A tryptophan flanked by prolines marks one loop of the target, a RimJ/RimL family protein N-acetyltransferase from Actinomycetes. The binder is a nanobody of 119 residues. All structures and binding effects described here are computed predictions, and none has been measured.

Target sequence: MSSEAVLRVVEPLRTERLVLRTLTPDDLDDVFAYAGRDDVIRYLPWPKRNRDEVAEHLARRLNTTLAADGDVIVLGIELPPSADDPSGRPRIIGDMTLVLSSVEHRQATIGWVLNPAYESKGYATEAASRVLTLAFDDLGSHRVVAELDPRNTASAALCARLGMRLEAHFVHSEIFKGEWGDLAVYAILDVEWNARNALDG

Starting nanobody: QVQLVESGGGLVQPGGSLRLSCAASGFTFILYNMYWVRQAPGKGPEWLSHMDDLGTYTKYTDSVKGRFTISRDNAKNTLYLQMNSLKPDDTAVYYCVAQLIYNRSRKYWGQGTQVTVSS

In silico complex, binder last:
Amino acid sequence: MSSEAVLRVVEPLRTERLVLRTLTPDDLDDVFAYAGRDDVIRYLPWPKRNRDEVAEHLARRLNTTLAADGDVIVLGIELPPSADDPSGRPRIIGDMTLVLSSVEHRQATIGWVLNPAYESKGYATEAASRVLTLAFDDLGSHRVVAELDPRNTASAALCARLGMRLEAHFVHSEIFKGEWGDLAVYAILDVEWNARNALDG
Amino acid sequence: QVQLVESGGGLVQPGGSLRLSCAASGFTFILYNMYWVRQAPGKGPEWLSHMDDLGTYTKYTDSVKGRFTISRDNAKNTLYLQMNSLKPDDTAVYYCVAQLIYNRSRKYWGQGTQVTVSS
Repeated sequence: MSSEAVLRVVEPLRTERLVLRTLTPDDLDDVFAYAGRDDVIRYLPWPKRNRDEVAEHLARRLNTTLAADGDVIVLGIELPPSADDPSGRPRIIGDMTLVLSSVEHRQATIGWVLNPAYESKGYATEAASRVLTLAFDDLGSHRVVAELDPRNTASAALCARLGMRLEAHFVHSEIFKGEWGDLAVYAILDVEWNARNALDG
Repeated sequence: QVQLVESGGGLVQPGGSLRLSCAASGFTFILYNMYWVRQAPGKGPEWLSHMDDLGTYTKYTDSVKGRFTISRDNAKNTLYLQMNSLKPDDTAVYYCVAQLIYNRSRKYWGQGTQVTVSS
């Protein structure tokens, strides 16, 4: 009996302020609050969606297992009750993606979306750091990549805060939403992540 | 490993119809935007049509609007292009292209299938 390297995320992942967990249908209102907005999707490759379309998309995000090339998991970023949210209840404020890009070459790709109402509080950096730890420690990745439109300066700055190196900037490499667009590629290696964490002690 | 394999190309007379298929494997198909792109001899690539992951949003370039129809069967992991009222100017290699919906990841391309429209 044997199986390929497999990561299964059943238990919530915790950080100082956040819980990263599989989304459920009950999260629809919180997810729609950002996924239905034009400004949120500007640099993402999908159109504006109505509530029913977001609900259908959310139902597709239930996978918890990375086993083969191209597998994707999505973790909701849950903010427990805090002063930053007047509702006083747990809230999904965004999500993280982790893609198993290559089992053979131990490559993974991360992505993120954050509700704009929760920007500039370090939440995205905190969530992405936890997912990098998951990728390097549990998935066994050697290299993790983030690919983004360089006009998305918030995401580019996040990559820099994570210690990711800008490896490539492709000028007009694609037509994106009706305009010529660029692609930036950021990456970090396991040894770089480990060394960074050792220095921060 | 990501694979996209186009089929259904061939020789067809002007005014005829043809249906292209693109079989996808090695990734979770229902999380990807899908595109059809063609490249005619001596020309750059032309992005013909886009369909989102849900199959509810479509966009067509003006040169094919009303004649070509993009569709997807998520149960079979297959993308289609129905091409009607074909013209000699539609002669090209046709490519299936996939892109993950969550971030601006690179696009994956199939090998292409040749369509030739001539008498």

Numbering runs sequentially along each chain rather than following an antibody scheme. Each round swaps binder residues in the working design, the best so far, and the partners they contact belong to the target.

## Round 1: positions 54 and 101

Leu54 in CDR2 packs against the target's Arg49, Glu53, Glu56 and Arg60, while Ile101 in CDR3 rests on His57. With Leu54Trp/Ile101Val, the binder is predicted to bind less avidly, and the swaps are dropped. No reliable pose emerges. Tryptophan could fit poorly in leucine's place, but the shorter valine may also contribute.

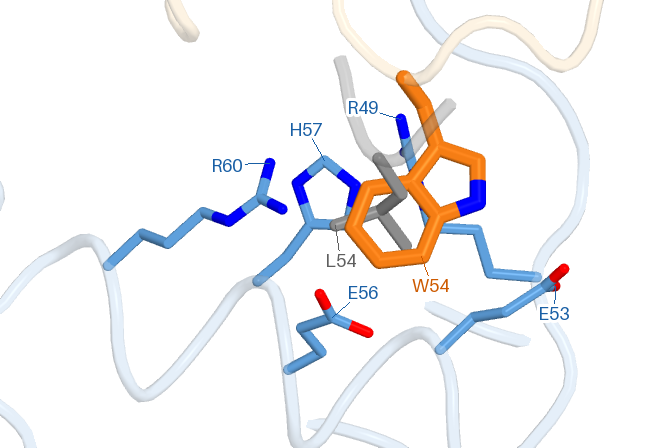
Leu54Trp beside target Arg49, Glu53 and Arg60, with the old side chain gray, the new one orange and target residues blue. In every panel, a dashed line is a polar contact in that particular model; the text goes by what most predictions agree on, which may be fewer bonds.

## Round 2: positions 104 and 107

Arg104Gly/Lys107Arg alters CDR3. Arg104 forms salt bridges with the target's Asp149 and Glu174 and packs on Leu148 and Phe176, and Lys107 also pairs with Glu174. Predicted affinity diminishes, so the working design stands. The variant's placement is uncertain. Arginine preserves the charge at 107, making glycine, which gives up both charge and packing, the likelier cause.

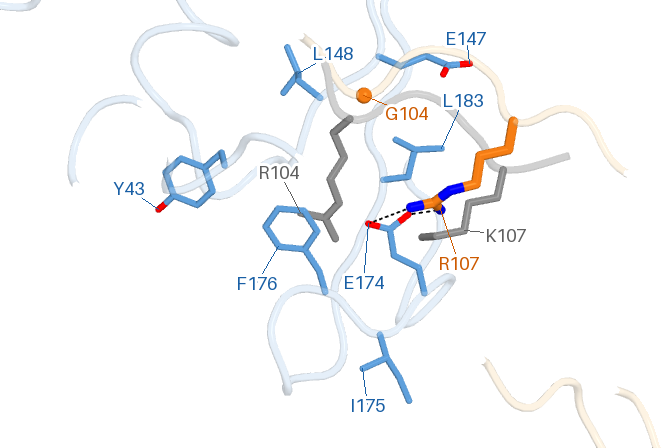
Arg104Gly/Lys107Arg near target Glu147, Glu174 and Phe176.

## Round 3: positions 102 and 107

Tyr102 hydrogen-bonds to the target's Arg61 and packs on it, Val74 and Thr97, while Lys107 pairs with Glu174. Tyr102His/Lys107Glu is predicted to render the binder far less potent and is discarded. The complex cannot be modelled with confidence. Glutamate may repel Glu174, and histidine may cover less of tyrosine's patch.

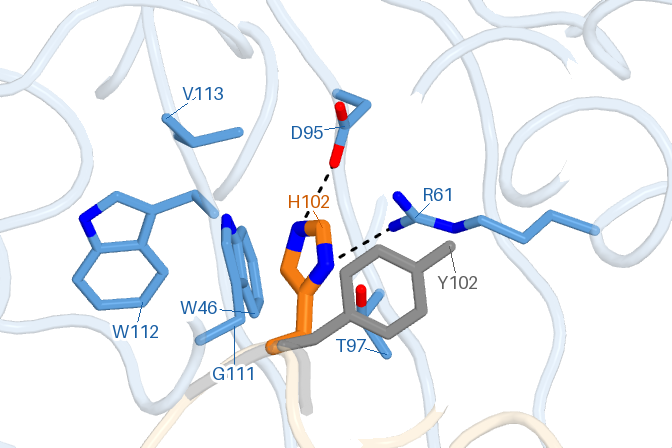
Tyr102His with target Trp46, Arg61 and Thr97.

## Round 4: positions 57 and 102

Tyr57Asn/Tyr102Phe replaces the CDR2 tyrosine lying on the target's Pro47 and the CDR3 tyrosine bonded to Arg61. The variant shows essentially unchanged predicted binding and is not adopted. Asn57 still touches Pro47 and adds a hydrogen bond to Glu53. Phe102 loses the bond to Arg61 but extends its packing to His57 and Val72. The tyrosine hydroxyl seems dispensable here, although gains and losses could be cancelling.

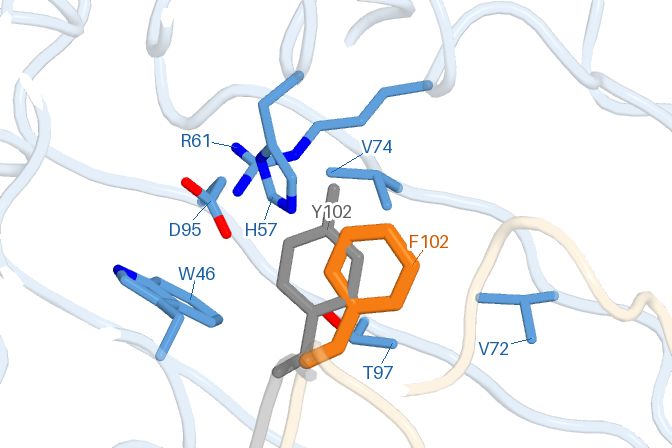
Tyr102Phe among target His57, Arg61, Val72 and Val74.

## Round 5: positions 28 and 101

Consider Thr28Ser/Ile101Gln, where Thr28 in CDR1 only grazes the target's Gly70 and Asp71, and Ile101 packs on His57. The pair tends to leave modelled binding alone, and the working design stays. Ser28 remains peripheral. Gln101 packs on Trp46 and His57 and hydrogen-bonds to the latter, suggesting that this position can accept a polar side chain with enough reach.

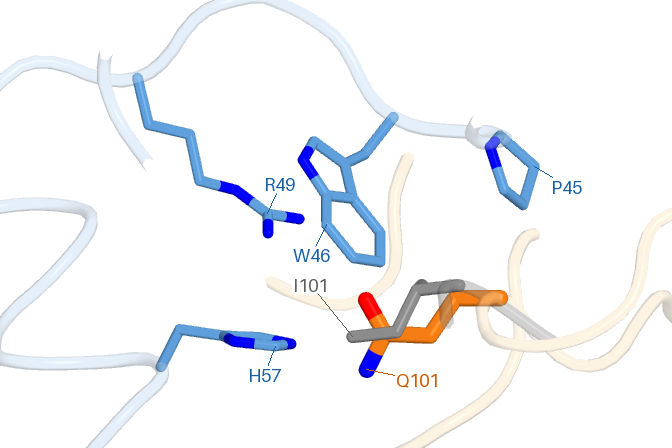
Ile101Gln beside target Trp46 and His57.

## Round 6: positions 57 and 100

Tyr57 rests on the target's Pro47, and Leu100 in CDR3 brushes Pro45, Val72 and Val99. With Tyr57Trp/Leu100Glu, the binder is predicted to bind more avidly, and this variant becomes the working design.

Trp57 spans Pro47 and Lys177, whereas Glu100 merely skims Gly70. The pose shifts: the binder's Lys59 meets Gly178, Gln99 bonds to Glu174, and the Arg104 backbone bonds to Glu147. Tyr102 gives up its packing on Arg61 and Val74, and Arg104 its packing on Asp149. The broad indole plausibly suits the proline ring and lysine's aliphatic stem, but neither swap is isolated.

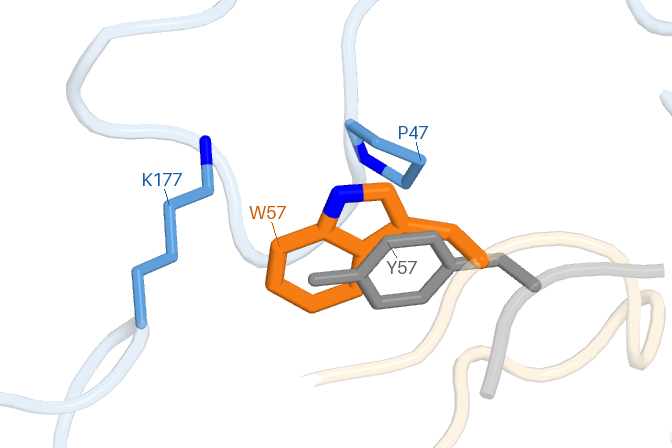
Tyr57Trp with target Pro47 and Lys177.

## Round 7: positions 54 and 101

Leu54Phe/Ile101Asn acts on a leucine now touching the target's Arg49, Glu53, Glu56, His57 and Arg60, and an isoleucine now on Trp46. Predicted affinity falls sharply, and the pair is set aside. Phe54 misses Glu56 and Arg60, and Asn101 moves to Pro45. The binder also loses the Asp52 salt bridge to Arg49, the Asp53 backbone bond to Arg60 and framework Trp47's contact with Ile175. The rigid ring may unseat CDR2, and asparagine may be too short for Trp46.

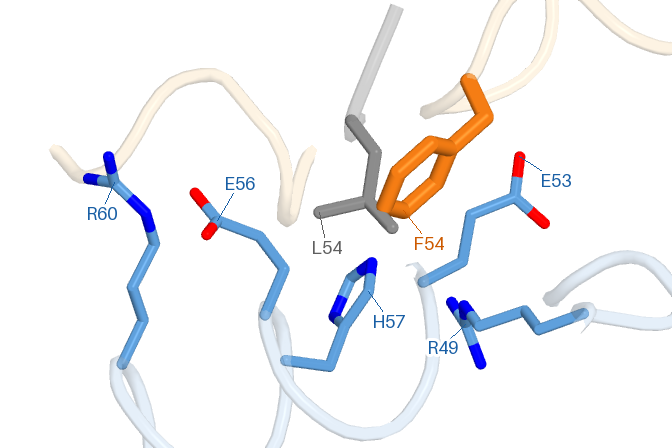
Leu54Phe against target Arg49, Glu53, Glu56, His57 and Arg60.

## Round 8: positions 35 and 57

Tyr35 in CDR1 makes only glancing contact with the target's Ile175, while Trp57 covers Pro47 and Lys177. Tyr35Trp/Trp57His is expected to make the binder much less potent and is not kept. Trp35 finds no lasting partner, and His57 of the binder retains only Pro47. Binder Asn103 gains a bond to Thr109, but contacts with Ile175, Gly178 and Glu174 are lost. Ring size alone is an unlikely explanation, since the small Asn57 was tolerated in an earlier background, so bulk at 35 may matter too.

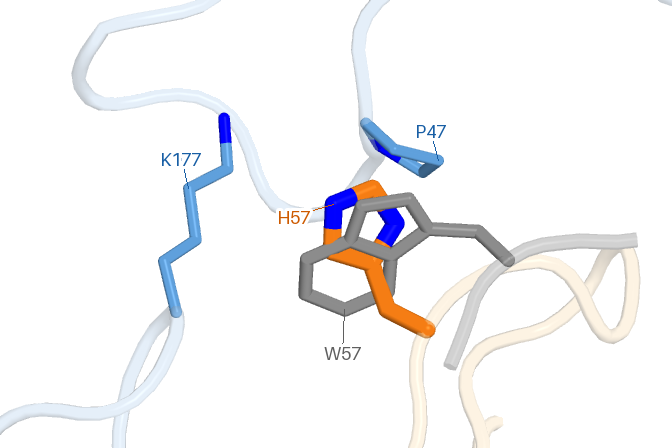
Trp57His near target Pro47 and Lys177.

## Round 9: positions 56 and 99

Thr56Arg/Gln99Arg replaces the CDR2 residue hydrogen-bonded to the target's Glu53 and the CDR3 residue bonded to Glu174. The variant shows far poorer predicted binding, leaving the working design in place. It settles into no dependable pose. Both arginines could in principle pair with those glutamates, so their length is perhaps the obstacle.

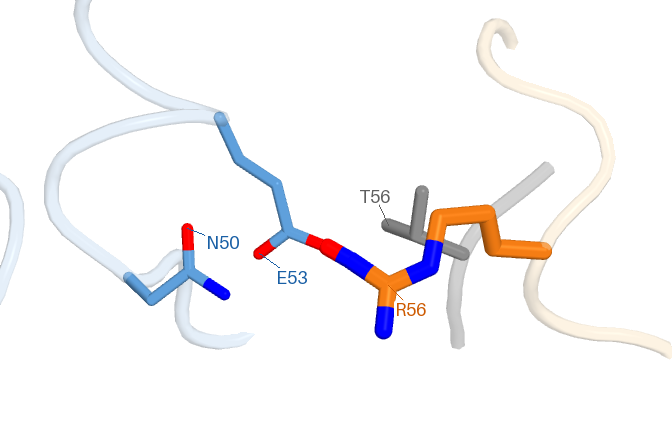
Thr56Arg beside target Asn50 and Glu53.

## Round 10: positions 54 and 102

Consider Leu54Lys/Tyr102Thr. Leu54 sits against the target helix bearing Glu53 and Arg60, while Tyr102 packs on Trp46, Val72 and Thr97 and bonds to Arg61. The pair tends to worsen modelled binding greatly and is rejected. With the binding mode unresolved, the reasons are tentative: lysine brings positive charge near Arg49 and Arg60, and threonine lacks tyrosine's reach.

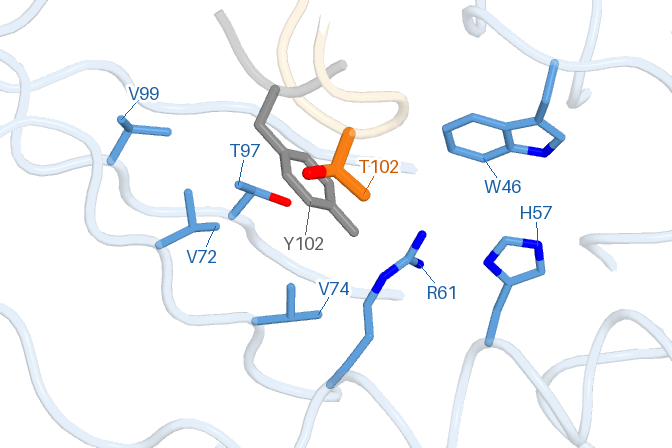
Tyr102Thr with target Trp46, Arg61, Val72 and Thr97.

## Round 11: positions 52 and 105

Asp52 in CDR2 touches the target's Pro47 and forms a salt bridge with Arg49. Ser105 in CDR3 bonds to Glu147 through both backbone and side chain. With Asp52Trp/Ser105Trp, the binder is expected to bind far less avidly, and neither swap is retained. No credible complex results. Either indole could crowd a site where a small polar group had a specific partner.

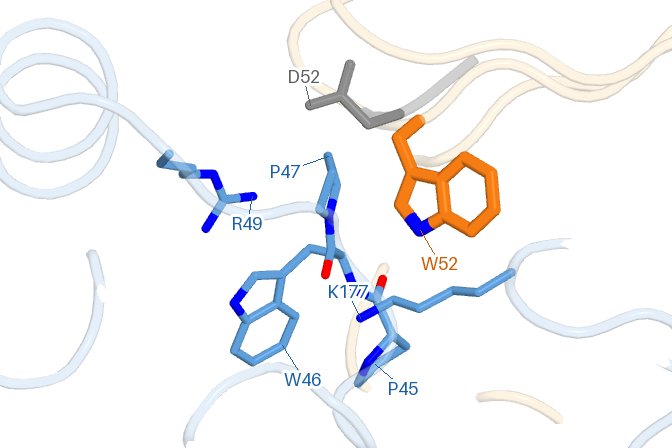
Asp52Trp near target Pro47 and Arg49.

## Round 12: positions 52 and 54

Asp52Gln/Leu54Ile changes the aspartate paired with the target's Arg49 and the leucine nestled between Arg49 and the helix. Predicted affinity drops steeply, so the working design is unchanged. The pose is again indeterminate. Though both swaps look mild, glutamine removes the charge needed for the salt bridge, and isoleucine's branching near the backbone may spoil the fit.

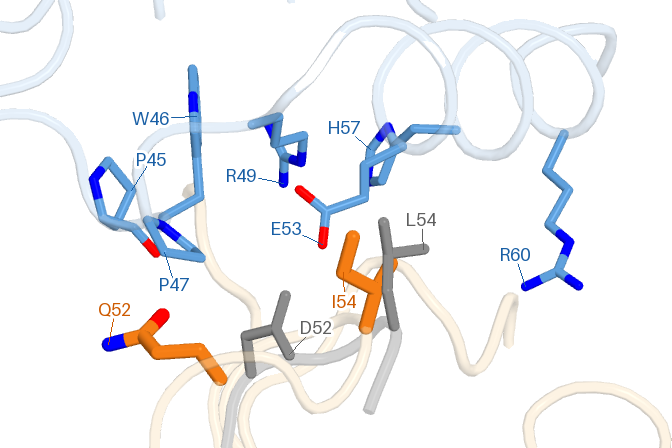
Asp52Gln/Leu54Ile with target Pro47, Arg49, Glu53 and Arg60.

## Round 13: positions 100 and 102

Glu100 scarcely reaches the target's Gly70, while Tyr102 lies on Trp46, Val72 and Thr97 and bonds to Arg61. Glu100His/Tyr102Arg is predicted to render the binder more potent and becomes the working design.

His100 packs on Gly70 and Val99 and hydrogen-bonds to the Gly70 backbone. Arg102 keeps Trp46 and Thr97 but loses Val72 and Arg61, and the binder's Asn103 gains a bond to Glu147. Histidine is the more plausible contributor, because it engages a previously underused surface.

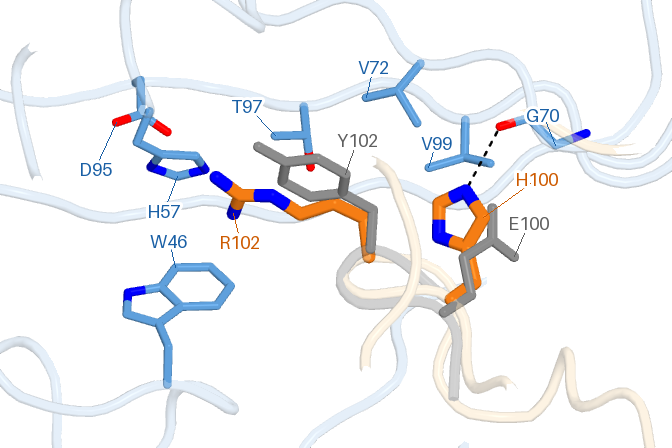
Glu100His/Tyr102Arg among target Trp46, Gly70, Thr97 and Val99.

## Round 14: positions 104 and 106

Arg104Asp/Arg106Lys alters neighbouring CDR3 arginines. Arg104 pairs with the target's Glu174, packs on Phe176 and Leu183 and bonds through its backbone to Glu147, while Arg106 bonds to the Ser101 backbone. The variant shows much poorer predicted binding and is abandoned. Its position on the target is unclear. Aspartate probably faces repulsion from the glutamates, although Lys106 may share responsibility.

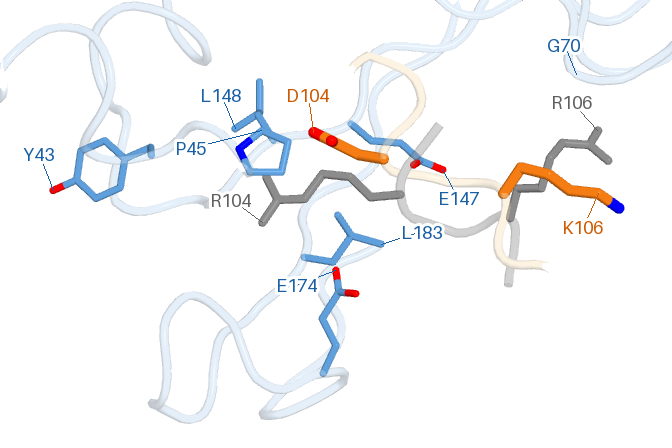
Arg104Asp/Arg106Lys near target Gly70, Glu147, Glu174 and Leu183.

## Round 15: positions 103 and 104

Consider Asn103Lys/Arg104Lys, where Asn103 bonds to the target's Glu147 and Arg104 engages Glu147, Glu174, Phe176 and Leu183. The pair tends to worsen modelled binding and is not carried forward. Yet Lys104 preserves arginine's contacts, and Lys103 forms a salt bridge with Glu147, bonds to Thr109 and touches Ser101. The local contacts do not explain the decline. It may reflect losses in CDR2, where Leu54 leaves Arg49 and Glu53, and Lys59 leaves Gly178.

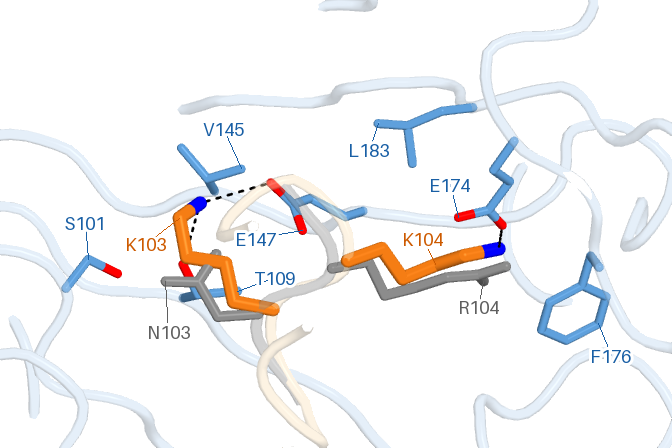
Asn103Lys/Arg104Lys with target Thr109, Glu147, Glu174 and Phe176.

## Round 16: positions 54 and 57

Leu54 still packs on the target's Arg49 and the adjoining helix, and Trp57 now rests on Pro47 alone. With Leu54Lys/Trp57Ile, the binder is predicted to bind much less avidly, and the working design holds. Ile57 keeps Pro47, but Lys54 loses leucine's packing and lies near the like-charged Arg60. The binder's Asp52 and Asp53 lose their salt bridges to Arg49, which Arg102 now approaches, and Asn33 loses its bond to the Pro45 backbone. Repulsion on this arginine-rich face is a likely cause.

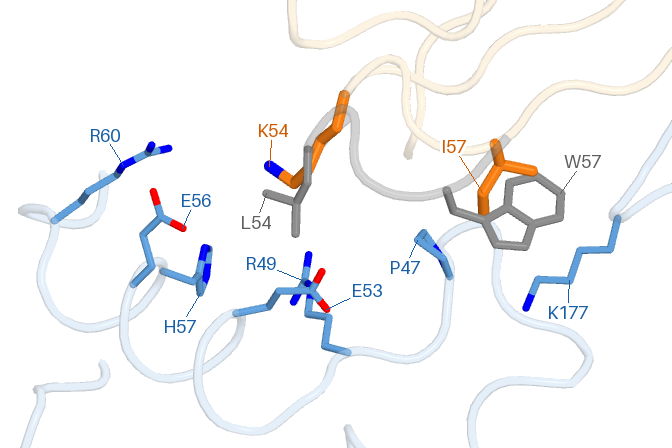
Leu54Lys/Trp57Ile beside target Pro47, Arg49 and Arg60.

## Round 17: positions 102 and 103

Arg102Tyr/Asn103Gln replaces the arginine packed on the target's Trp46 and Thr97 and the asparagine bonded to Glu147. Predicted affinity improves, and the variant becomes the working design. Tyr102 keeps those packing partners and recovers Val72 and the bond to Arg61. Gln103 trades Glu147 for packing on Thr109, and the binder's Lys107 loses a bond to the Ser173 backbone. A neutral ring probably suits this partly hydrophobic patch beside Arg61, though glutamine may contribute.

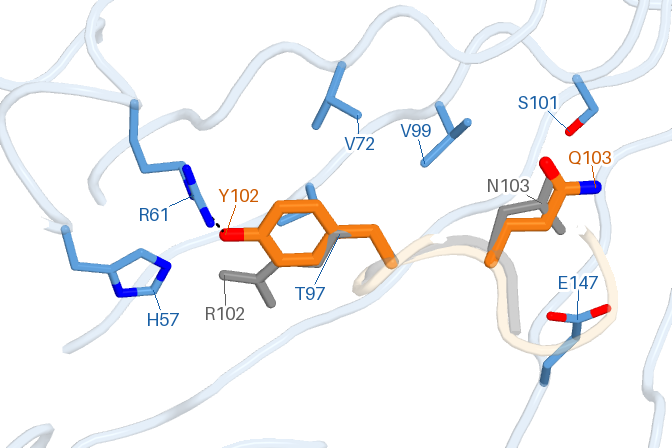
Arg102Tyr/Asn103Gln among target Arg61, Val72, Thr97 and Glu147.

## The resulting design

The best design overall carries Tyr57Trp/Leu100His/Asn103Gln relative to the start. It is predicted to bind far better, with a confidently modelled interface.

Final sequence: QVQLVESGGGLVQPGGSLRLSCAASGFTFILYNMYWVRQAPGKGPEWLSHMDDLGTWTKYTDSVKGRFTISRDNAKNTLYLQMNSLKPDDTAVYYCVAQHIYQRSRKYWGQGTQVTVSS

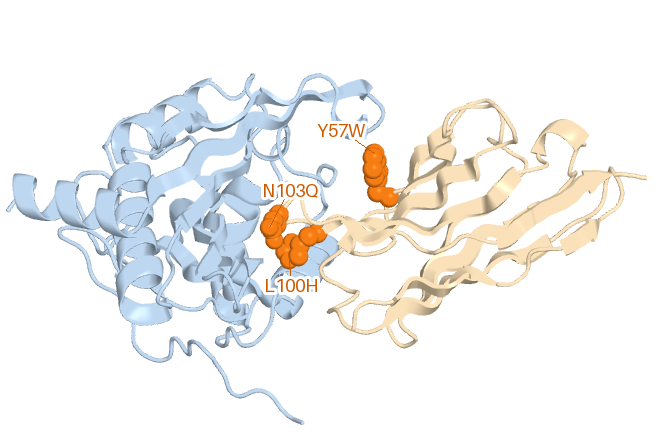
The whole final complex, with the target pale blue, the binder pale orange and side chains that differ from the start as orange spheres.

## What the target wants

In CDR2, the predictions favor aspartates at 52 and 53 facing the target's Arg49, leucine at 54 against the helix, and tryptophan at 57 across Pro47 and Lys177. Every variant replacing Leu54, whether with an aromatic, lysine or isoleucine, has weaker predicted binding.

In CDR3, they favor histidine at 100 against the target's Gly70 and Val99, and a large side chain at 102, preferably tyrosine, on Trp46, Val72 and Thr97. Isoleucine at 101 rests on Trp46, and glutamine at 103 on Thr109. The target's Glu147 and Glu174 are served by the binder's Gln99, Arg104 and Ser105, with arginine supplying both charge and packing on Phe176 and Leu183.

The predictions argue against positive charge at 54, acids at 104 or 107, short side chains at 102, and much bulkier residues at the polar positions 52, 56, 99 and 105. Because every round pairs its swaps, these preferences remain inferences about individual positions.